# Design review: a minibinder against a Bacillaceae phospholipase A2 domain-containing protein

Target sequence, possibly a single domain of the protein: MPVWGNWCGPGHGGGVPKDKLDSLCMTHDLCYKVKGYFNCGCDKALVAGITAALPFIKSDEKRAALAVAAYFSIAPCKK

Starting minibinder, 80 residues: MSKEKKKKKVRQLAKIMKKYAENGDVEEVIEELKKMVDEDDFDDDDAEEFIEIFAALLIEWLENGGSDPEFEAALAKVLA

In silico complex, binder last:
Amino acid sequence: MPVWGNWCGPGHGGGVPKDKLDSLCMTHDLCYKVKGYFNCGCDKALVAGITAALPFIKSDEKRAALAVAAYFSIAPCKK
Amino acid sequence: MSKEKKKKKVRQLAKIMKKYAENGDVEEVIEELKKMVDEDDFDDDDAEEFIEIFAALLIEWLENGGSDPEFEAALAKVLA
């Protein structure tokens, strides 16, 4: 699982998200807490959010965002 | 989800995120989100849309510098 910022990666997050990708990861972490771990809707929403934000993301953040989107596009999930 | 129901959810989510900005307490955010879900008979489609809205608010807040006055400007932009 890719790691980025305060919220992208294993374990709990904390603090202010540092950039757009980190904000999307925070929302995804909160989604799991509310709907259940590995929820398919949460994963789909993250991929959609990254796709929408991608034109506004640059450099290493863009590479991390693409890695996160790729991971969750194929990750097994629960309905 | 209707346009009016979406506006109501945006306002509810904005209040929750503002509390997080003020105190940094993730557990409080989770508890408030669970209350909102219980009150609205939230289904899986509503949960997906809630996540998209919450991410949009976080992104607007971050782009405006992540402070209370700039959060209010971001909220007003999203609600317009």

The site centres on the target helix carrying K20 through K35, where L24, M26, T27, L30, C31 and V34 form a largely nonpolar surface between lysines. Target loop residues W7 and G15 to P17 lie alongside, as does a second helix carrying G41 to A48. The starting binder covers the site mainly with helices 2 and 3, and forms salt bridges from its D44 to target K35 and from its E63 to target K20.

All structures and binding effects here, however plausible, are computed predictions and have not been measured. Each round mutates the running best, and its mutations carry forward only if the variant scores above that design.

## Round 1

With E22G, L57F and I59R, predicted affinity decreases from that of the starting design. Binder I59, on helix 3, had rested against target K20 and L24, while E22 and L57 had no steady contact. The variant cannot be placed reliably on the target. Arginine may be repelled by target K20, though glycine could also weaken helix 1.

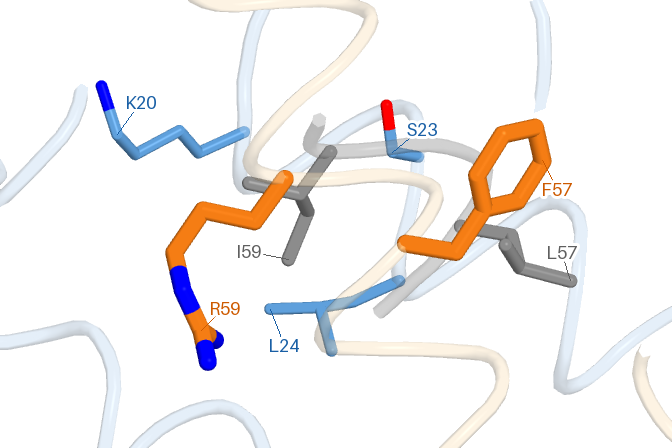
I59R and L57F overlaid on the earlier pose near target K20, S23 and L24, with old side chains gray, new ones orange and target residues blue. Dashes in these pictures mark polar contacts in a single prediction; the text follows the consensus of the predictions, so the two can differ.

## Round 2

G24L, I30V, A47V and A55G together score above the running best, and all four carry forward. The new loop leucine reaches target G15, where glycine made no steady contact. Binder V30 and V47 keep their predecessors' contacts with target K33 and K35, respectively. Binder G55 only grazes target S23 and T27, whereas alanine sat against T27.

Target K35 gains a salt bridge from binder E48, plus packing and a backbone hydrogen bond from D44. These gains may outweigh the packing lost at binder I51, F54 and W61, but no single mutation can take the credit.

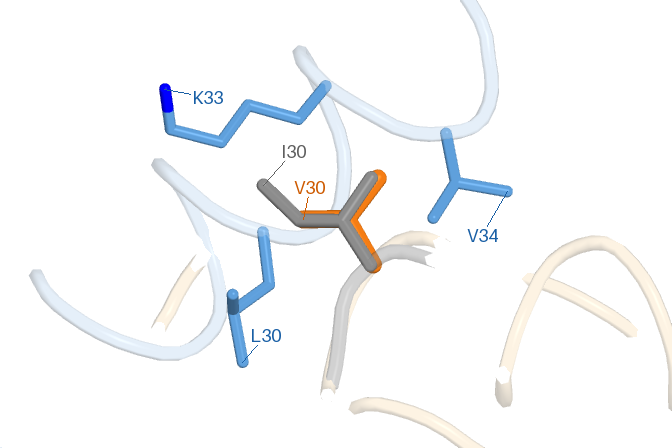
I30V beside target L30, K33 and V34.

## Round 3

Y20F, V30I, E48A and E63R are expected to hurt greatly, and no dependable complex emerges. On helix 1, phenylalanine lacks the hydroxyl that presumably let Y20 hydrogen-bond to the backbone of target G15. Binder E48 and E63 had formed salt bridges with target K35 and K20, so removing one charge and reversing the other is a plausible cause. V30I restores the starting residue beside target K33.

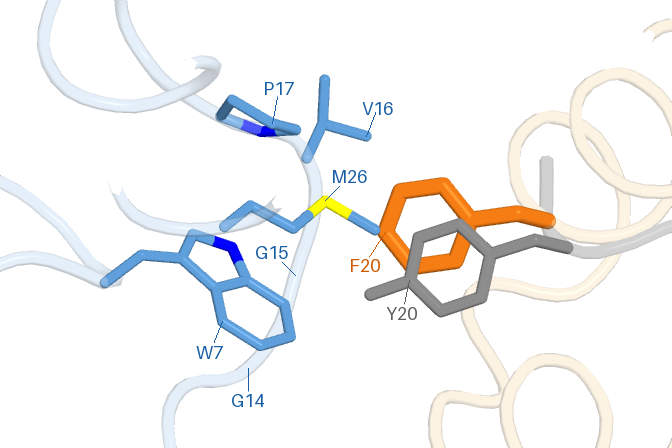
Y20F among target W7, G15, V16, P17 and M26.

## Round 4

After L33H, D44P, L58K and I59E, predicted binding is sharply reduced. Binder L33 had covered target V34, L58 had met P17 and M26, and I59 had touched S23. All three become polar or charged, probably a poor match for this surface. Proline also removes the D44 carboxylate that paired with target K35. The new binding geometry is uncertain.

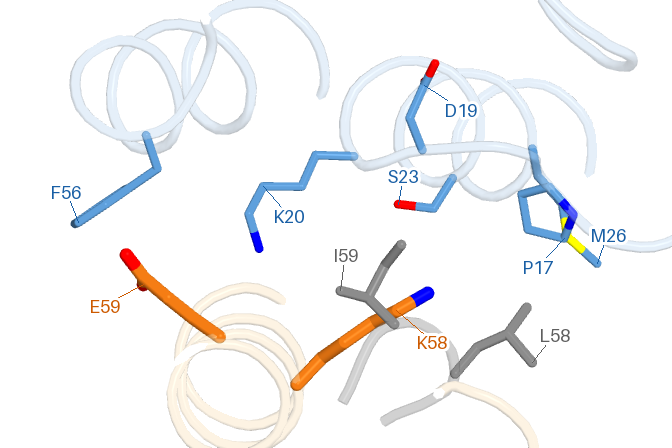
L58K and I59E overlaid on the earlier pose near target P17, K20, S23 and M26.

## Round 5

With V26T, I51M and W61Y, predicted affinity increases greatly, making this the running best. On helix 2, T26 keeps valine's contact with target W7 but leaves K33. On helix 3, M51 rests on target C31 alone, where isoleucine also touched T27, L30 and V34. Binder position 61 has no steady contact before or after.

The binder shifts, bringing its V47 onto target G41 and C42 and its E48 onto K44, while its Y20 and D44 lose their hydrogen bonds. Flexible, unbranched methionine may allow a better seating, although its effect is not isolated.

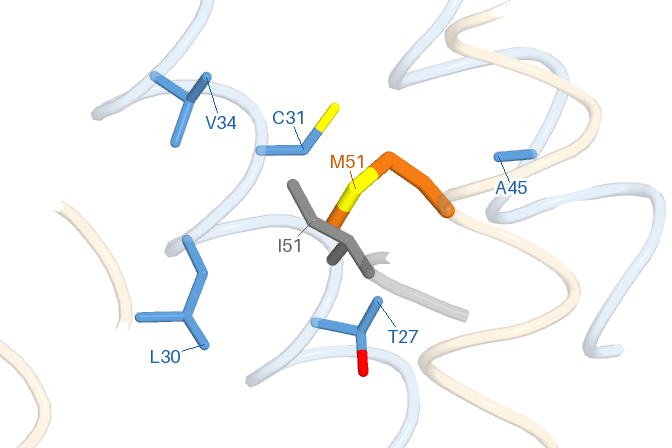
I51M near target T27, L30, C31, V34 and A45.

## Round 6

Q12E, E52Q and L58V leave predicted binding essentially unchanged, and the running best stands. Binder position 12 stays out of steady contact, Q52 meets target A48 as glutamate did, and V58 retains leucine's contacts with target S23 and M26. Binder Y20 regains its hydrogen bond to target G15, and L62 trades target P17 for D19. A smaller nonpolar side chain appears sufficient at 58.

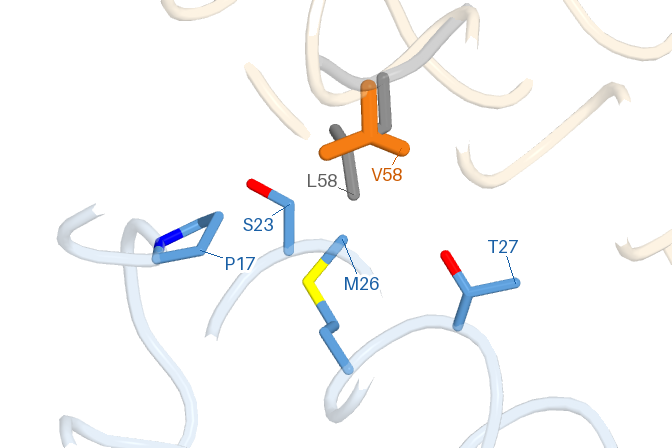
L58V with target P17, S23, M26 and T27.

## Round 7

The binder mutations K35E, L62P and K77L are predicted to be very harmful. Of these positions only 62 had a steady contact, with target P17. Proline lacks the backbone amide hydrogen that a helix relies on, so it may distort the end of helix 3. That could explain why the variant finds no convincing placement.

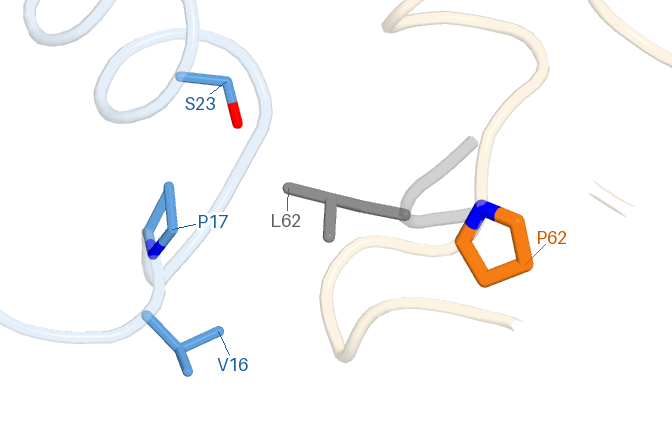
L62P next to target V16, P17 and S23.

## Round 8

The variant carrying T26I, F54L and L58Q scores far below the running best, with no trustworthy pose. Binder F54 had covered target T27 and L30, and L58 had covered S23 and M26. Shrinking one and making the other polar probably weakens the nonpolar face of helix 3. The change beside target W7, T26I, may also contribute.

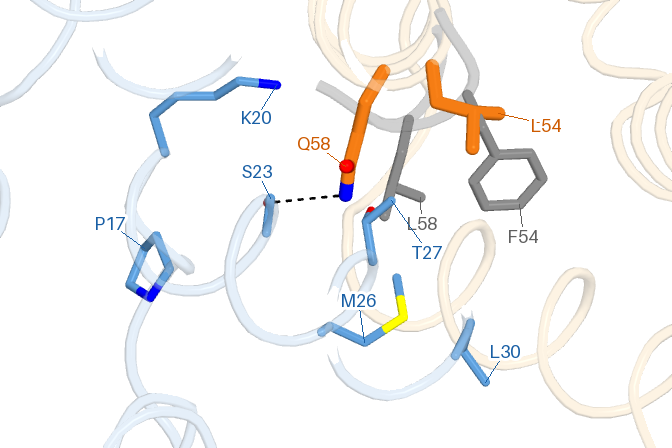
L58Q and F54L along target S23, M26, T27 and L30.

## Round 9

L33I, V47Y and L58T reduce predicted binding. Binder I33 still touches target V34. Y47 keeps target K35 and C42, gives up G41, and adds V34 and C31, including a hydrogen bond to the C31 backbone. Binder T58 adds target T27 to S23 and M26. These richer contacts do not explain the decline, though burying polar groups could carry a cost.

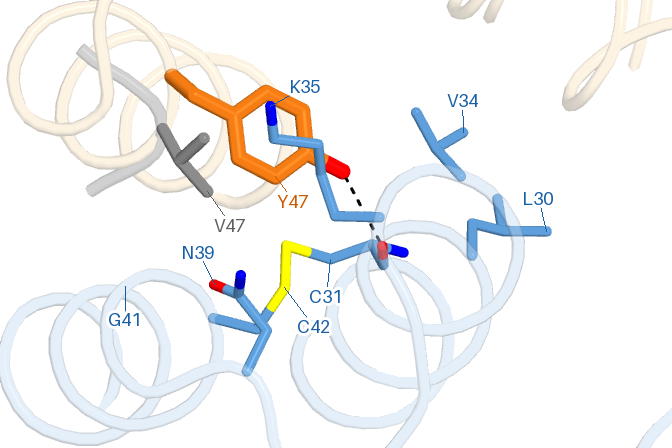
V47Y amid target C31, V34, K35, G41 and C42.

## Round 10

V10T, T26V and S67T are expected to hurt. Binder position 26 touches target W7 with either side chain, and positions 10, in helix 1, and 67, in a loop, have no steady contact, so the contacts offer no explanation. The result fits a preference for threonine at 26, but the other mutations could be affecting the binder's fold.

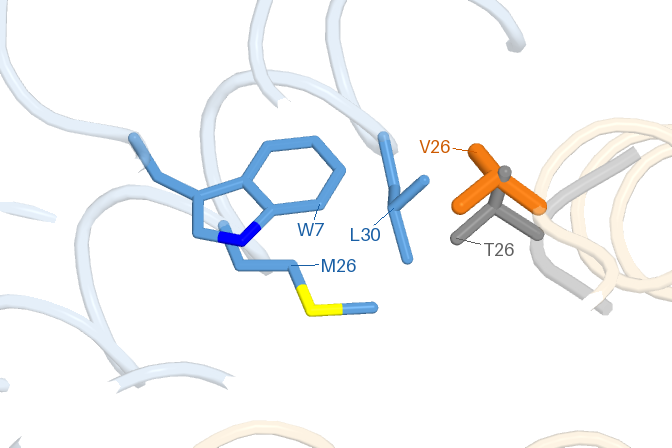
T26V beside target W7, M26 and L30.

## Round 11

With V30I, V47A and M51A, predicted affinity decreases steeply, and the model cannot settle on a complex. Binder V47 had lain against target K35, G41 and C42, and M51 against C31. Two alanines probably leave that patch underfilled, while isoleucine adds bulk at the position facing target K33.

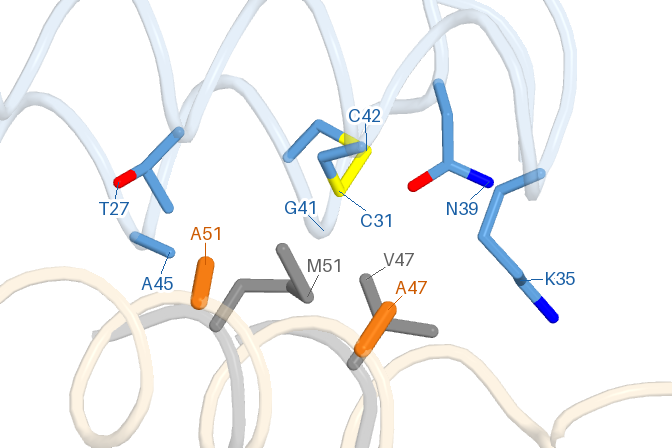
V47A and M51A near target C31, K35, G41 and C42.

## Round 12

V30I, V47A and M51I score far below the running best, again without a reliable placement. Only position 51 differs from round 11, so a larger, branched side chain facing target C31 does not rescue the other two mutations. All three residues were present in the starting design, which suggests that their fit depends on the surrounding sequence and pose.

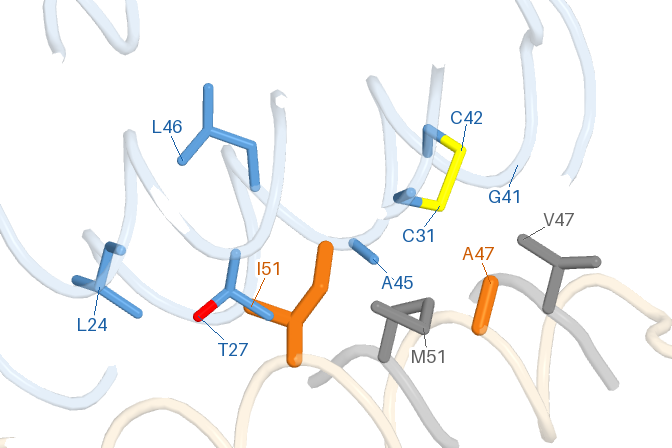
V47A and M51I near target T27, C31, G41, C42 and A45.

## Round 13

V30E, I59W and E63D greatly reduce predicted binding and leave the pose in doubt. Glutamate at 30 might in principle pair with target K33, but no benefit shows in this combination. Tryptophan may be too bulky where I59 met target K20 and L24, and aspartate may be too short to preserve the salt bridge from E63 to target K20.

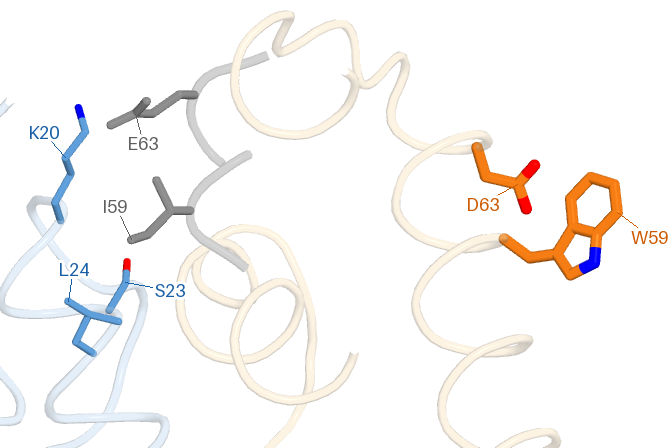
I59W and E63D overlaid on the earlier pose by target K20, S23 and L24.

## Round 14

K34Y, F42A, G55I and I59D are predicted to be severely harmful, and no credible arrangement is found. Binder G55 had only brushed target L24 and T27, and isoleucine may not fit there. Aspartate puts a charge where I59 met target K20 and L24. Binder K34 had touched target V34, while loop residue F42 only skimmed target K35 and may matter more for folding.

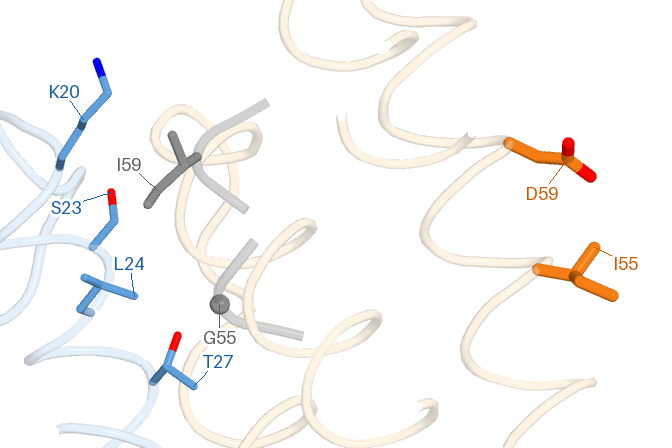
I59D and G55I overlaid on the earlier pose by target K20, S23, L24 and T27.

## Round 15

Following L33A, D44S and I59E, predicted affinity decreases sharply. Binder L33 had contacted target V34, D44 had reached target K79, and I59 had lain on target K20 and L24. The new interface cannot be modelled with confidence, but lost nonpolar packing on both helices plausibly outweighs any attraction between glutamate and target K20.

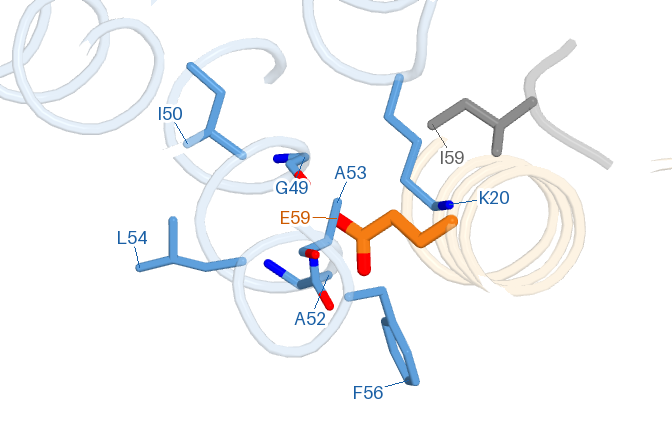
I59E overlaid on the earlier pose, with target K20, A52, A53 and F56 among the residues drawn.

## Round 16

V29R, V30E, V37A and F54L are expected to hurt badly, and the binding mode is unresolved. The three helix 2 valines had touched target L30 (lightly), K33 and V34, respectively, so charging or shortening them probably erodes that helix's packing. F54L removes the ring over target T27 and L30, as in round 8, but neither round isolates its effect.

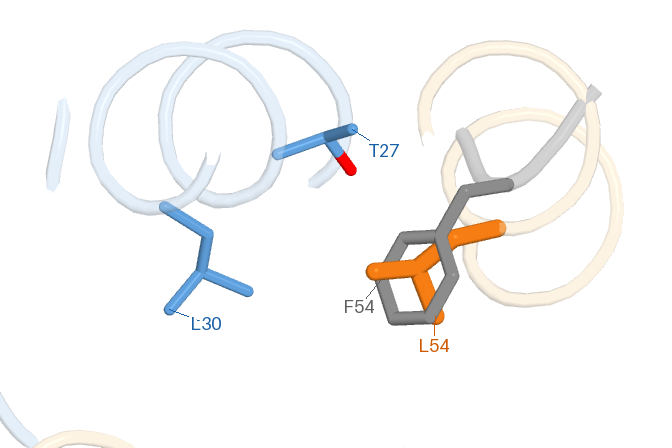
F54L facing target T27 and L30.

## Round 17

The combination of L33V, V37W and E48M scores far below the running best and yields no clear pose. Binder L33 and V37 had both pressed on target V34, and shrinking one while greatly enlarging the other may spoil that fit. Methionine also removes the negative charge next to target K44, against which E48 had rested.

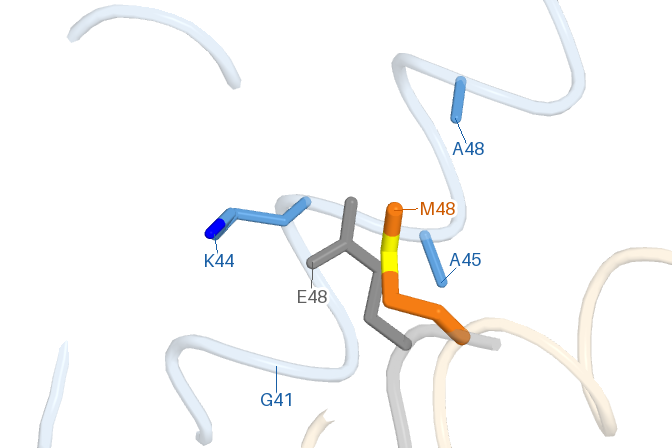
E48M with target G41, K44, A45 and A48.

## Round 18

With Y20W, E52V and L58V, predicted binding is improved, and all three are kept. Binder W20 retains target M26 and adds P17, plausibly because its larger ring spans both. V52 sits on target A45, a nonpolar match, where glutamate met A48. V58 keeps target M26 but leaves S23. Binder T26, E48 and L62 gain contacts with target L30, A45 and V16, respectively.

Since L58V belonged to the neutral set in round 6, the other two mutations are likelier contributors, though neither is tested alone.

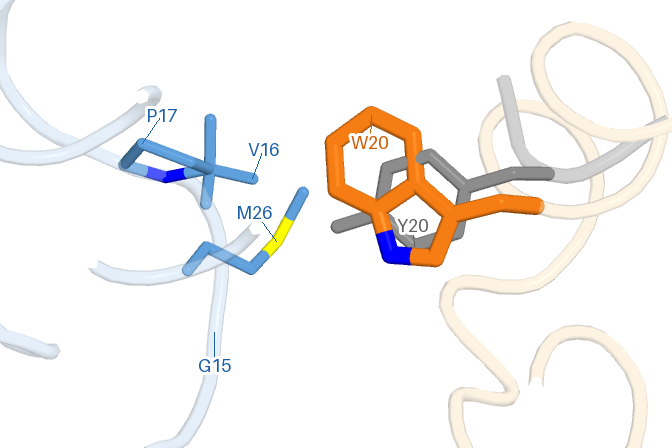
Y20W beside target G15, V16, P17 and M26.

## The final design and what the target wants

The round 18 design is the overall best. It scores far above the start and has a confidently predicted interface, carrying Y20W, G24L, V26T, I30V, A47V, I51M, E52V, A55G, L58V and W61Y.

Final sequence: MSKEKKKKKVRQLAKIMKKWAENLDTEEVVEELKKMVDEDDFDDDDVEEFMVIFGALVIEYLENGGSDPEFEAALAKVLA

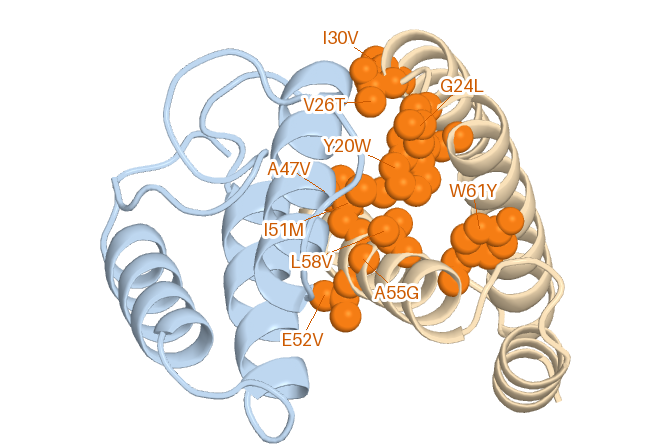
The whole final complex, with the target pale blue, the binder pale orange and side chains that differ from the start as orange spheres.

Because mutations always come in groups, preferences at individual positions are inferences. The predictions favor a mostly nonpolar face on binder helix 3: V47 against target K35, G41 and C42, flexible M51 against T27 and C31, V52 against A45, and aromatic F54 against T27. That face continues with a tiny residue at 55 and aliphatic side chains at 58, 59 and 62, which cover target M26, L24 and the V16 and P17 loop. At its edges, they favor binder glutamates at 63, paired with target K20, and at 48, beside target K44.

On helix 2, the predictions favor medium-sized aliphatic residues at 30, 33 and 37 around target V34, and threonine at 26 by target W7 and L30. A large aromatic at binder position 20 and leucine at 24 extend coverage onto the target loop.

They disfavor sets that put charges on these nonpolar faces, a charged or bulky residue at binder position 59, alanine back at 47, or proline in helix 3. Extra contacts alone do not ensure higher predicted affinity, and side chains sized to fit this surface appear to matter more.